The target was a DNA-binding protein from Pseudomonadota, possibly a single domain of it.

Target sequence: MQPPVEFSRPVDLRALPRQQVDLVANKTERAALARRFFIVSIDALKATATVEETDRGVEVRGTITAILVQSCAISAEDFPVRIASDYRLRFVPEDEYEAAMQAAGDEVELAADDLDTIAYSGSTLDLGEAIAQTLALEIDPFAEGPGADAARAEYGLSTPEDSGPFAALKSLQTKKS

Starting minibinder: MKKKRKKYEIKKLVKRFKRKQEKFEKKREKKGRVMSKEEKEELKLKGLFRVLKIFGLLPDVNQ

Every structure and binding outcome here was computed, and none was measured.

The first step made the replacements Y8W and E9Y in the binder's first helix. Y8 had rested against target Y97, M101 and L110, and E9 had hydrogen-bonded to Y97. The result was a probable impairment relative to the starting design, which remained the baseline. W8 lost L110, while Y9 bonded to the target's A119 backbone instead of Y97. Binder K12 also lost its bond to Y97, so disruption around that tyrosine may have been the cost.

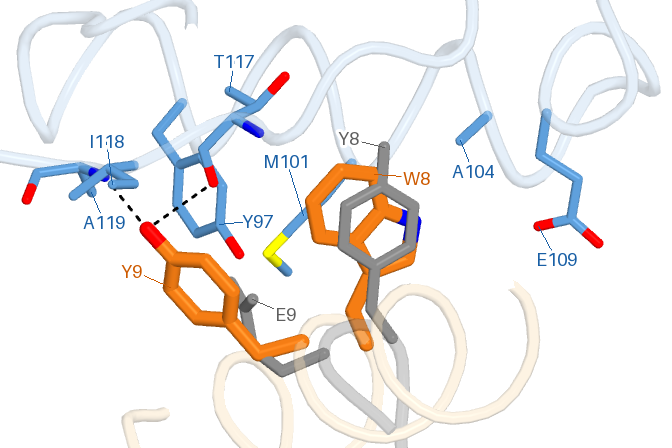
Y8W and E9Y near target Y97, M101 and A119, with old side chains gray, new ones orange and target residues blue. Dashes in these pictures mark polar contacts in a single prediction; the discussion ignores those that don't recur across predictions.

Step two combined K31A with R50K. K31 had no lasting contact, whereas R50, in the second helix, lay against target F38 and P141 and bonded to the F38 backbone. The modeled complex suggested essentially unchanged binding, and the baseline stood. K50 only grazed those residues, but binder K15 gained a bond to the target's L110 backbone. The arginine's contacts appeared dispensable or compensated.

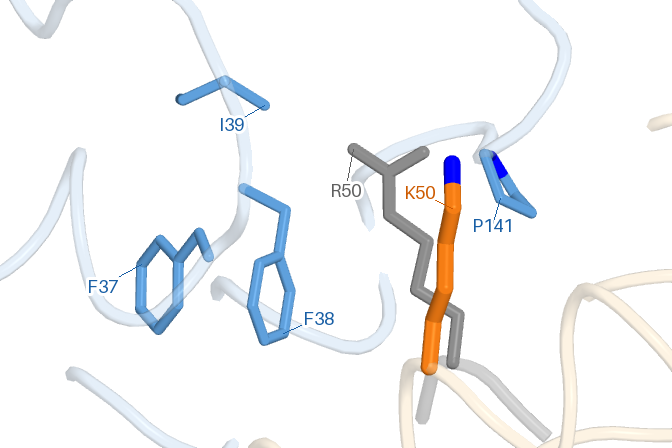
R50K beside target F37, F38 and P141.

Step three paired E9I with G47L. E9 had bonded to target Y97, and G47, in the second helix, had scarcely reached P141 and F142. This variant was predicted to bind far less tightly and was dropped. I9 could not hydrogen-bond to Y97. L47 met P141, but binder L13 and F55 both lost target L137. The missing bond, or added bulk propping the helices off the surface, could have been responsible.

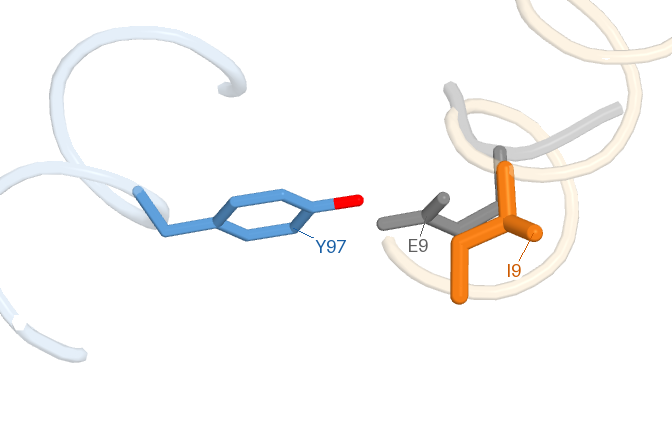
E9I beside target Y97.

Step four introduced K20Y and L43M. K20, in the first helix, had lain across target L137 and E138, forming a salt bridge with the latter; L43, in the second, touched F142. Engagement with the target likely intensified, and this variant became the baseline. Y20 kept both neighbors without the salt bridge, M43 kept F142, and binder L13 lost L137. A broad ring may have covered this partly nonpolar patch better, although neither replacement was tested alone.

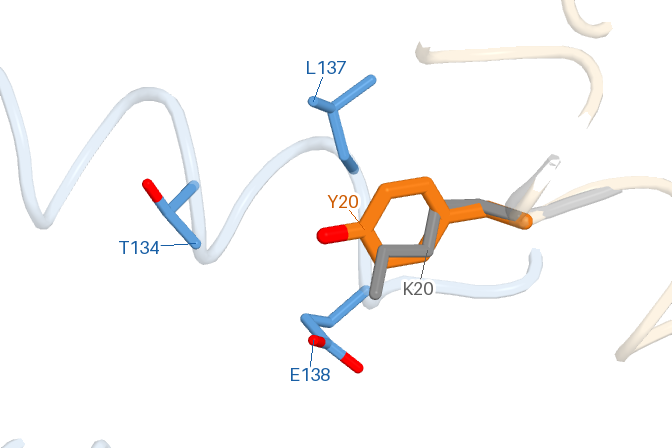
K20Y with target T134, L137 and E138.

Step five brought Y8R and R33Q. Y8 had touched target Y97, M101 and L110. R33, in the loop between the binder's helices, paired with target E144 but sat near the like-charged R152. Following these replacements, predicted binding was weaker, and neither was kept. Q33 hydrogen-bonded to E144, while R8 retained only M101, and binder R5 lost its salt bridge to E98. Removing the aromatic ring or the loop's ion pair may have outweighed any relief from repulsion.

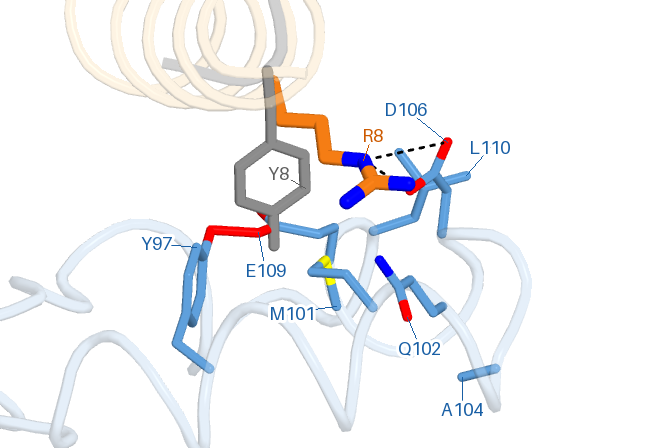
Y8R among target Y97, M101 and L110.

In step six, Y8I accompanied I54M. Y8 had spanned target Y97, M101 and L110, while I54, in the second helix, nestled against R36, F37, F38 and A136. A large impairment was probable, so the baseline held. I8 reached only M101. M54 preserved a backbone bond to R36 but lost its packing against R36 and A136. Both side chains stayed hydrophobic, which suggested that shape mattered at one or both sites.

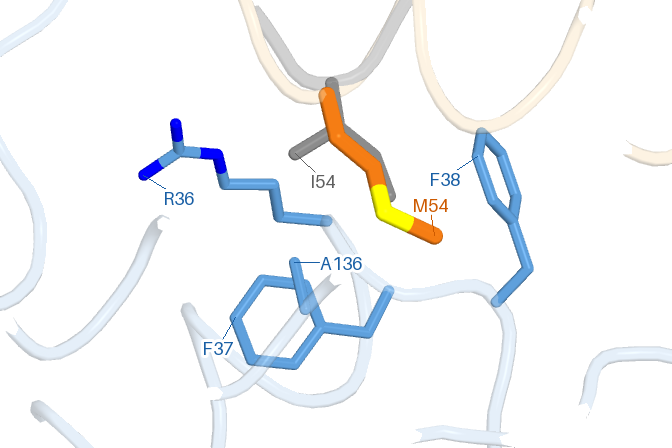
I54M against target R36, F37, F38 and A136.

Step seven joined K12E to Y20F. K12 had bonded to target Y97 and the backbones of D114 and T117 while lying along L110 and L115; Y20 covered L137 and E138. The model suggested much looser binding, and the pair was discarded. The binder changed position, with E12 close to the acidic D116 and F20 trading E138 for P141. Charge repulsion, and a carboxylate's inability to donate hydrogen bonds to backbone carbonyls, offered the likeliest explanation, though the lost hydroxyl may have contributed.

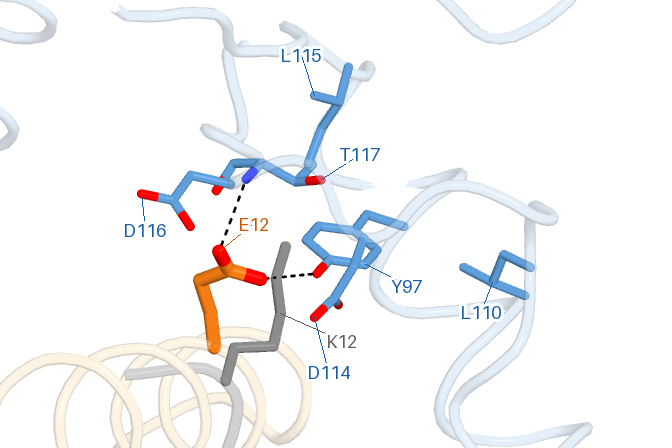
K12E near target Y97, D114, D116 and T117.

Step eight made K2S and F17L. K2, in the binder's opening loop, had no persistent partner, and F17, in the first helix, only brushed target L137. The variant was predicted to bind more tightly and became the new baseline. S2 remained free, and L17 still just brushed L137. The contacts did not explain the gain.

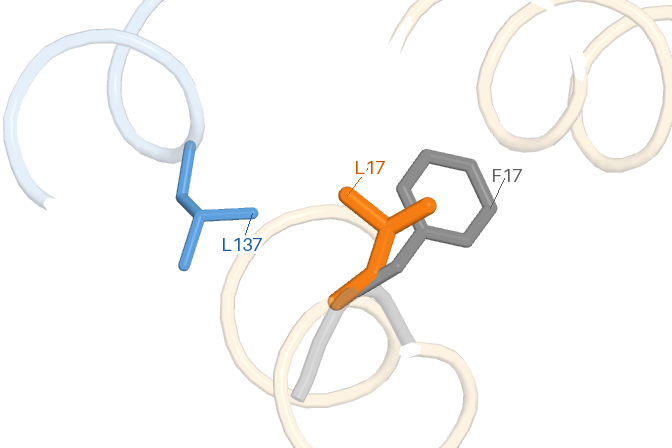
F17L beside target L137.

Step nine introduced K15Y and R16Y, midway along the first helix. K15 had paired with target E109 and touched L110 and L115; R16 paired with D116 and touched L115 and L137. Engagement likely faded sharply, and the baseline was retained. The tyrosines kept some nonpolar contact, but both salt bridges vanished and the binder settled differently, its K11 and K12 leaving L110. Bulky neutral rings seemed a poor match for this acidic target loop.

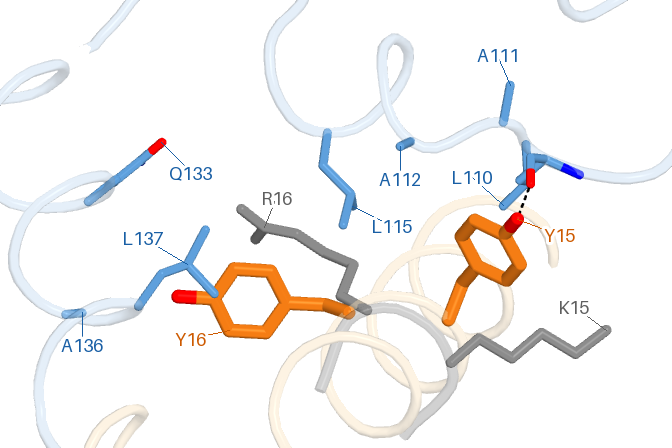
R16Y and K15Y near target L110, L115 and L137, with the old binder laid onto the new pose.

Step ten combined Y8W with K15E. Y8 had contacted target Y97, M101 and L110, and K15 had contacted E109, L110 and L115. Afterward, predicted binding was about as strong as before, and the baseline stayed. W8 kept the tyrosine's partners, added A104 and hydrogen-bonded to Y97, whereas E15 held only L115. Either the E109 salt bridge mattered little or tryptophan offset its loss. The result also cast suspicion on E9Y in the first step.

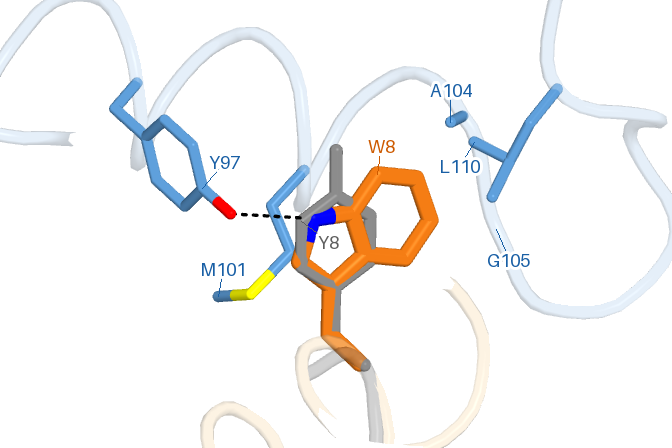
Y8W among target Y97, M101, A104 and L110.

Step eleven made E22D and E29D in the first helix, where neither glutamate had a stable contact with the target. This was a probable wash, and neither replacement was adopted. The aspartates likewise found no partner, consistent with little effect from shortening side chains outside the interface while preserving their charge.

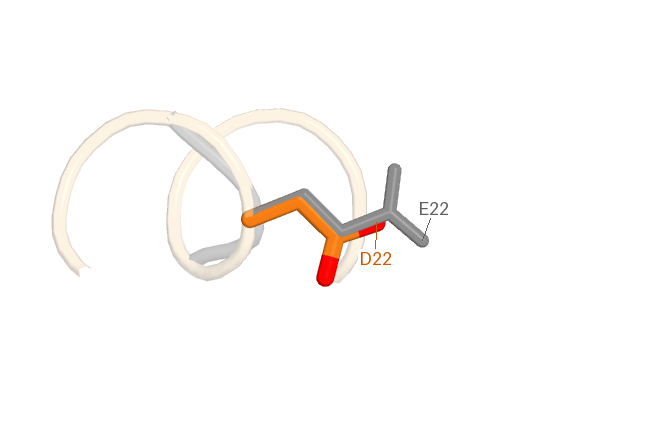
E22D, with no target residue close enough to be drawn.

Step twelve paired R5E with R16H. R5 had formed salt bridges with target E94 and E98 and leaned on Y97 and M101; R16 had engaged D116, L115 and L137. The modeled complex pointed to a steep loss of binding, leaving the baseline in place. E5 faced the like-charged E98, H16 retained only L115, and the binder moved. Stripping positive charge from two acidic sites was the probable cause, though their shares could not be separated.

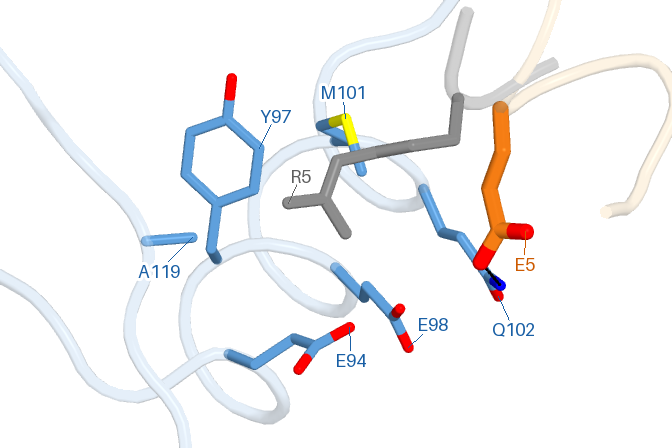
R5E near target E94, Y97 and E98.

Step thirteen made V14A and V51Q. V14, in the first helix, had no regular contact, and V51, in the second, touched target L137. The variant was expected to bind about as tightly as the baseline and was not carried forward. Q51 kept L137 and bonded to the A136 backbone, but binder R50 lost its own bond there and its contact with I139. One hydrogen bond had apparently been exchanged for another.

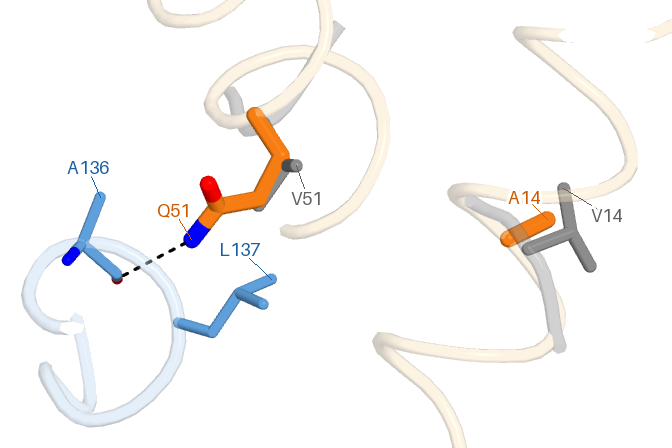
V51Q and V14A, shown with target A136 and L137.

Step fourteen coupled V51Q with K31E. V51 again started against target L137, with K31 off the interface. Engagement likely remained steady, and the baseline was unchanged. E31 found no partner, and Q51 once more took over the A136 backbone bond from binder R50. The repetition suggested that position 51 tolerated a polar side chain without net benefit.

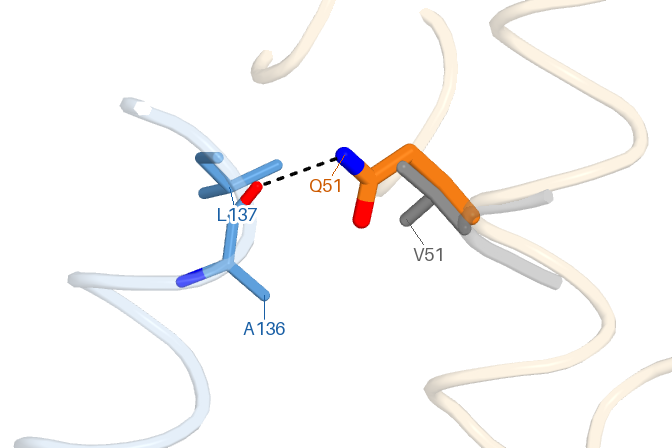
V51Q beside target A136 and L137.

Step fifteen introduced K15V and R19K. K15 had paired with target E109 while touching L110 and L115, and R19, a helical turn later, had paired with D116. Following these replacements, predicted binding was much weaker, and both were set aside. V15 kept the leucines and K19 touched L115, but neither formed a salt bridge, and the binder was displaced. Since the E109 pairing had been lost without net harm in step ten, the D116 pairing was the stronger suspect. Valine's low helix propensity may also have counted.

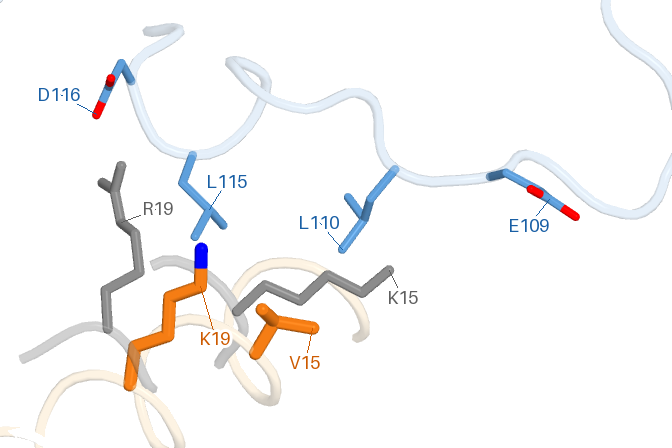
K15V and R19K near target E109, L110, L115 and D116.

Step sixteen combined K4Y with Y8L. K4, early in the first helix, had hydrogen-bonded to target Q102, and Y8 had touched Y97, M101 and L110. Impairment was probable, and the baseline was kept. Y4 lay against Q102 without bonding, L8 fell short of L110, and the binder repositioned, its E9 losing the bond to Y97. Like isoleucine and arginine, leucine seemed unable to span the patch, although K4Y could have shared the cost.

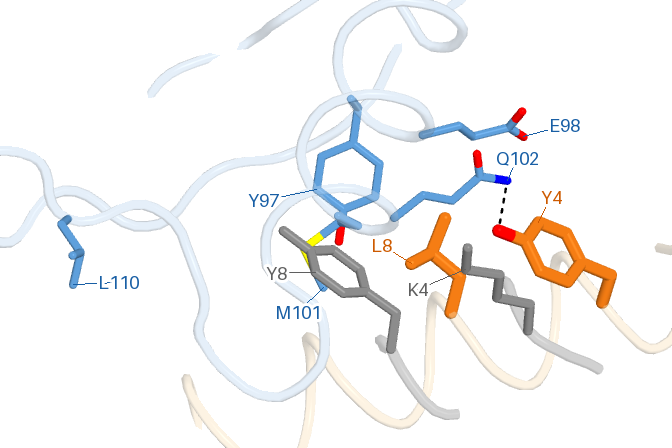
Y8L and K4Y near target Y97, M101, Q102 and L110.

Step seventeen made L17K and R19D. L17 had lightly touched target L137, and R19 had formed a salt bridge with D116. The model suggested far looser binding, and the pair was rejected. K17 had no dependable contact, D19 merely skimmed L115, and the binder slid, with Y8 and E9 losing contacts to Y97. The result again implicated the D116 pairing, though placing a charge near L137 may have added to the penalty.

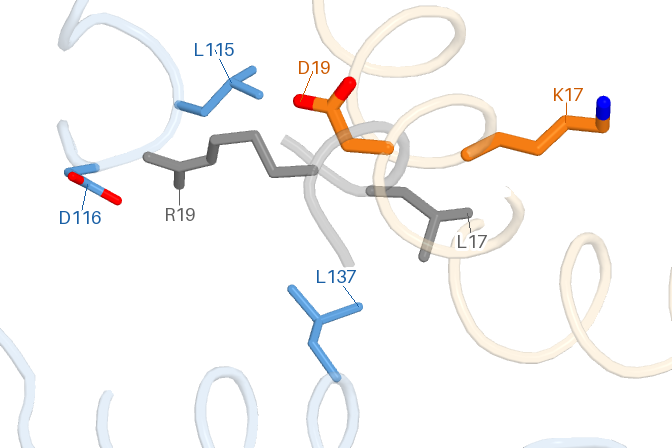
R19D and L17K with target L115, D116 and L137.

The best design overall came from step eight and carried K2S, F17L, K20Y and L43M. It was predicted to bind better than the starting design, with a confidently modeled interface.

Final sequence: MSKKRKKYEIKKLVKRLKRYQEKFEKKREKKGRVMSKEEKEEMKLKGLFRVLKIFGLLPDVNQ

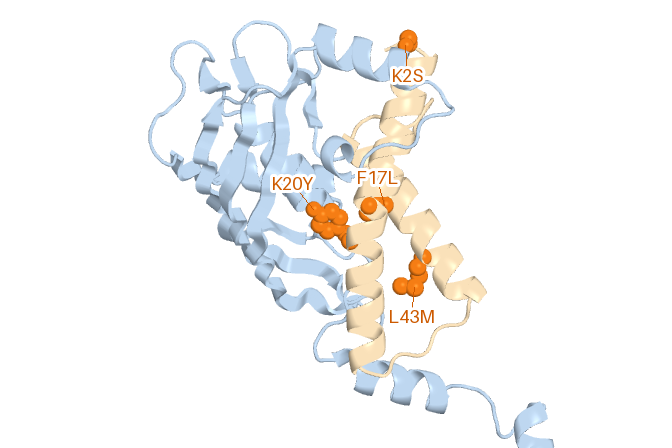
The whole final complex, with the target pale blue, the binder pale orange and side chains that differ from the start as orange spheres.

Because replacements came in pairs, the preferences at single positions remained inferences. The predictions favored a first helix presenting long, basic side chains to the target's acidic surface: R5 toward E94 and E98, K12 toward the D114 and T117 backbone, and R16 and R19 toward D116. They also favored a large aromatic at binder position 8, spanning target Y97, M101 and L110, with E9 hydrogen-bonding to Y97. Tyrosine at 20 over target L137 and E138, and methionine at 43 against F142, were favored together, as were serine at 2 and leucine at 17. In the second helix, the models supported keeping G47 small and retaining the branched I54 against target R36, F37, F38 and A136.

Binder positions 14, 22, 29, 31, 50 and 51 appeared tolerant of the replacements tried. The changes to avoid, by these predictions, were acidic residues at 5, 12 or 19, loss of arginine at 16 or 19, nonaromatic residues at 8, and replacements at 9 that gave up the bond to target Y97.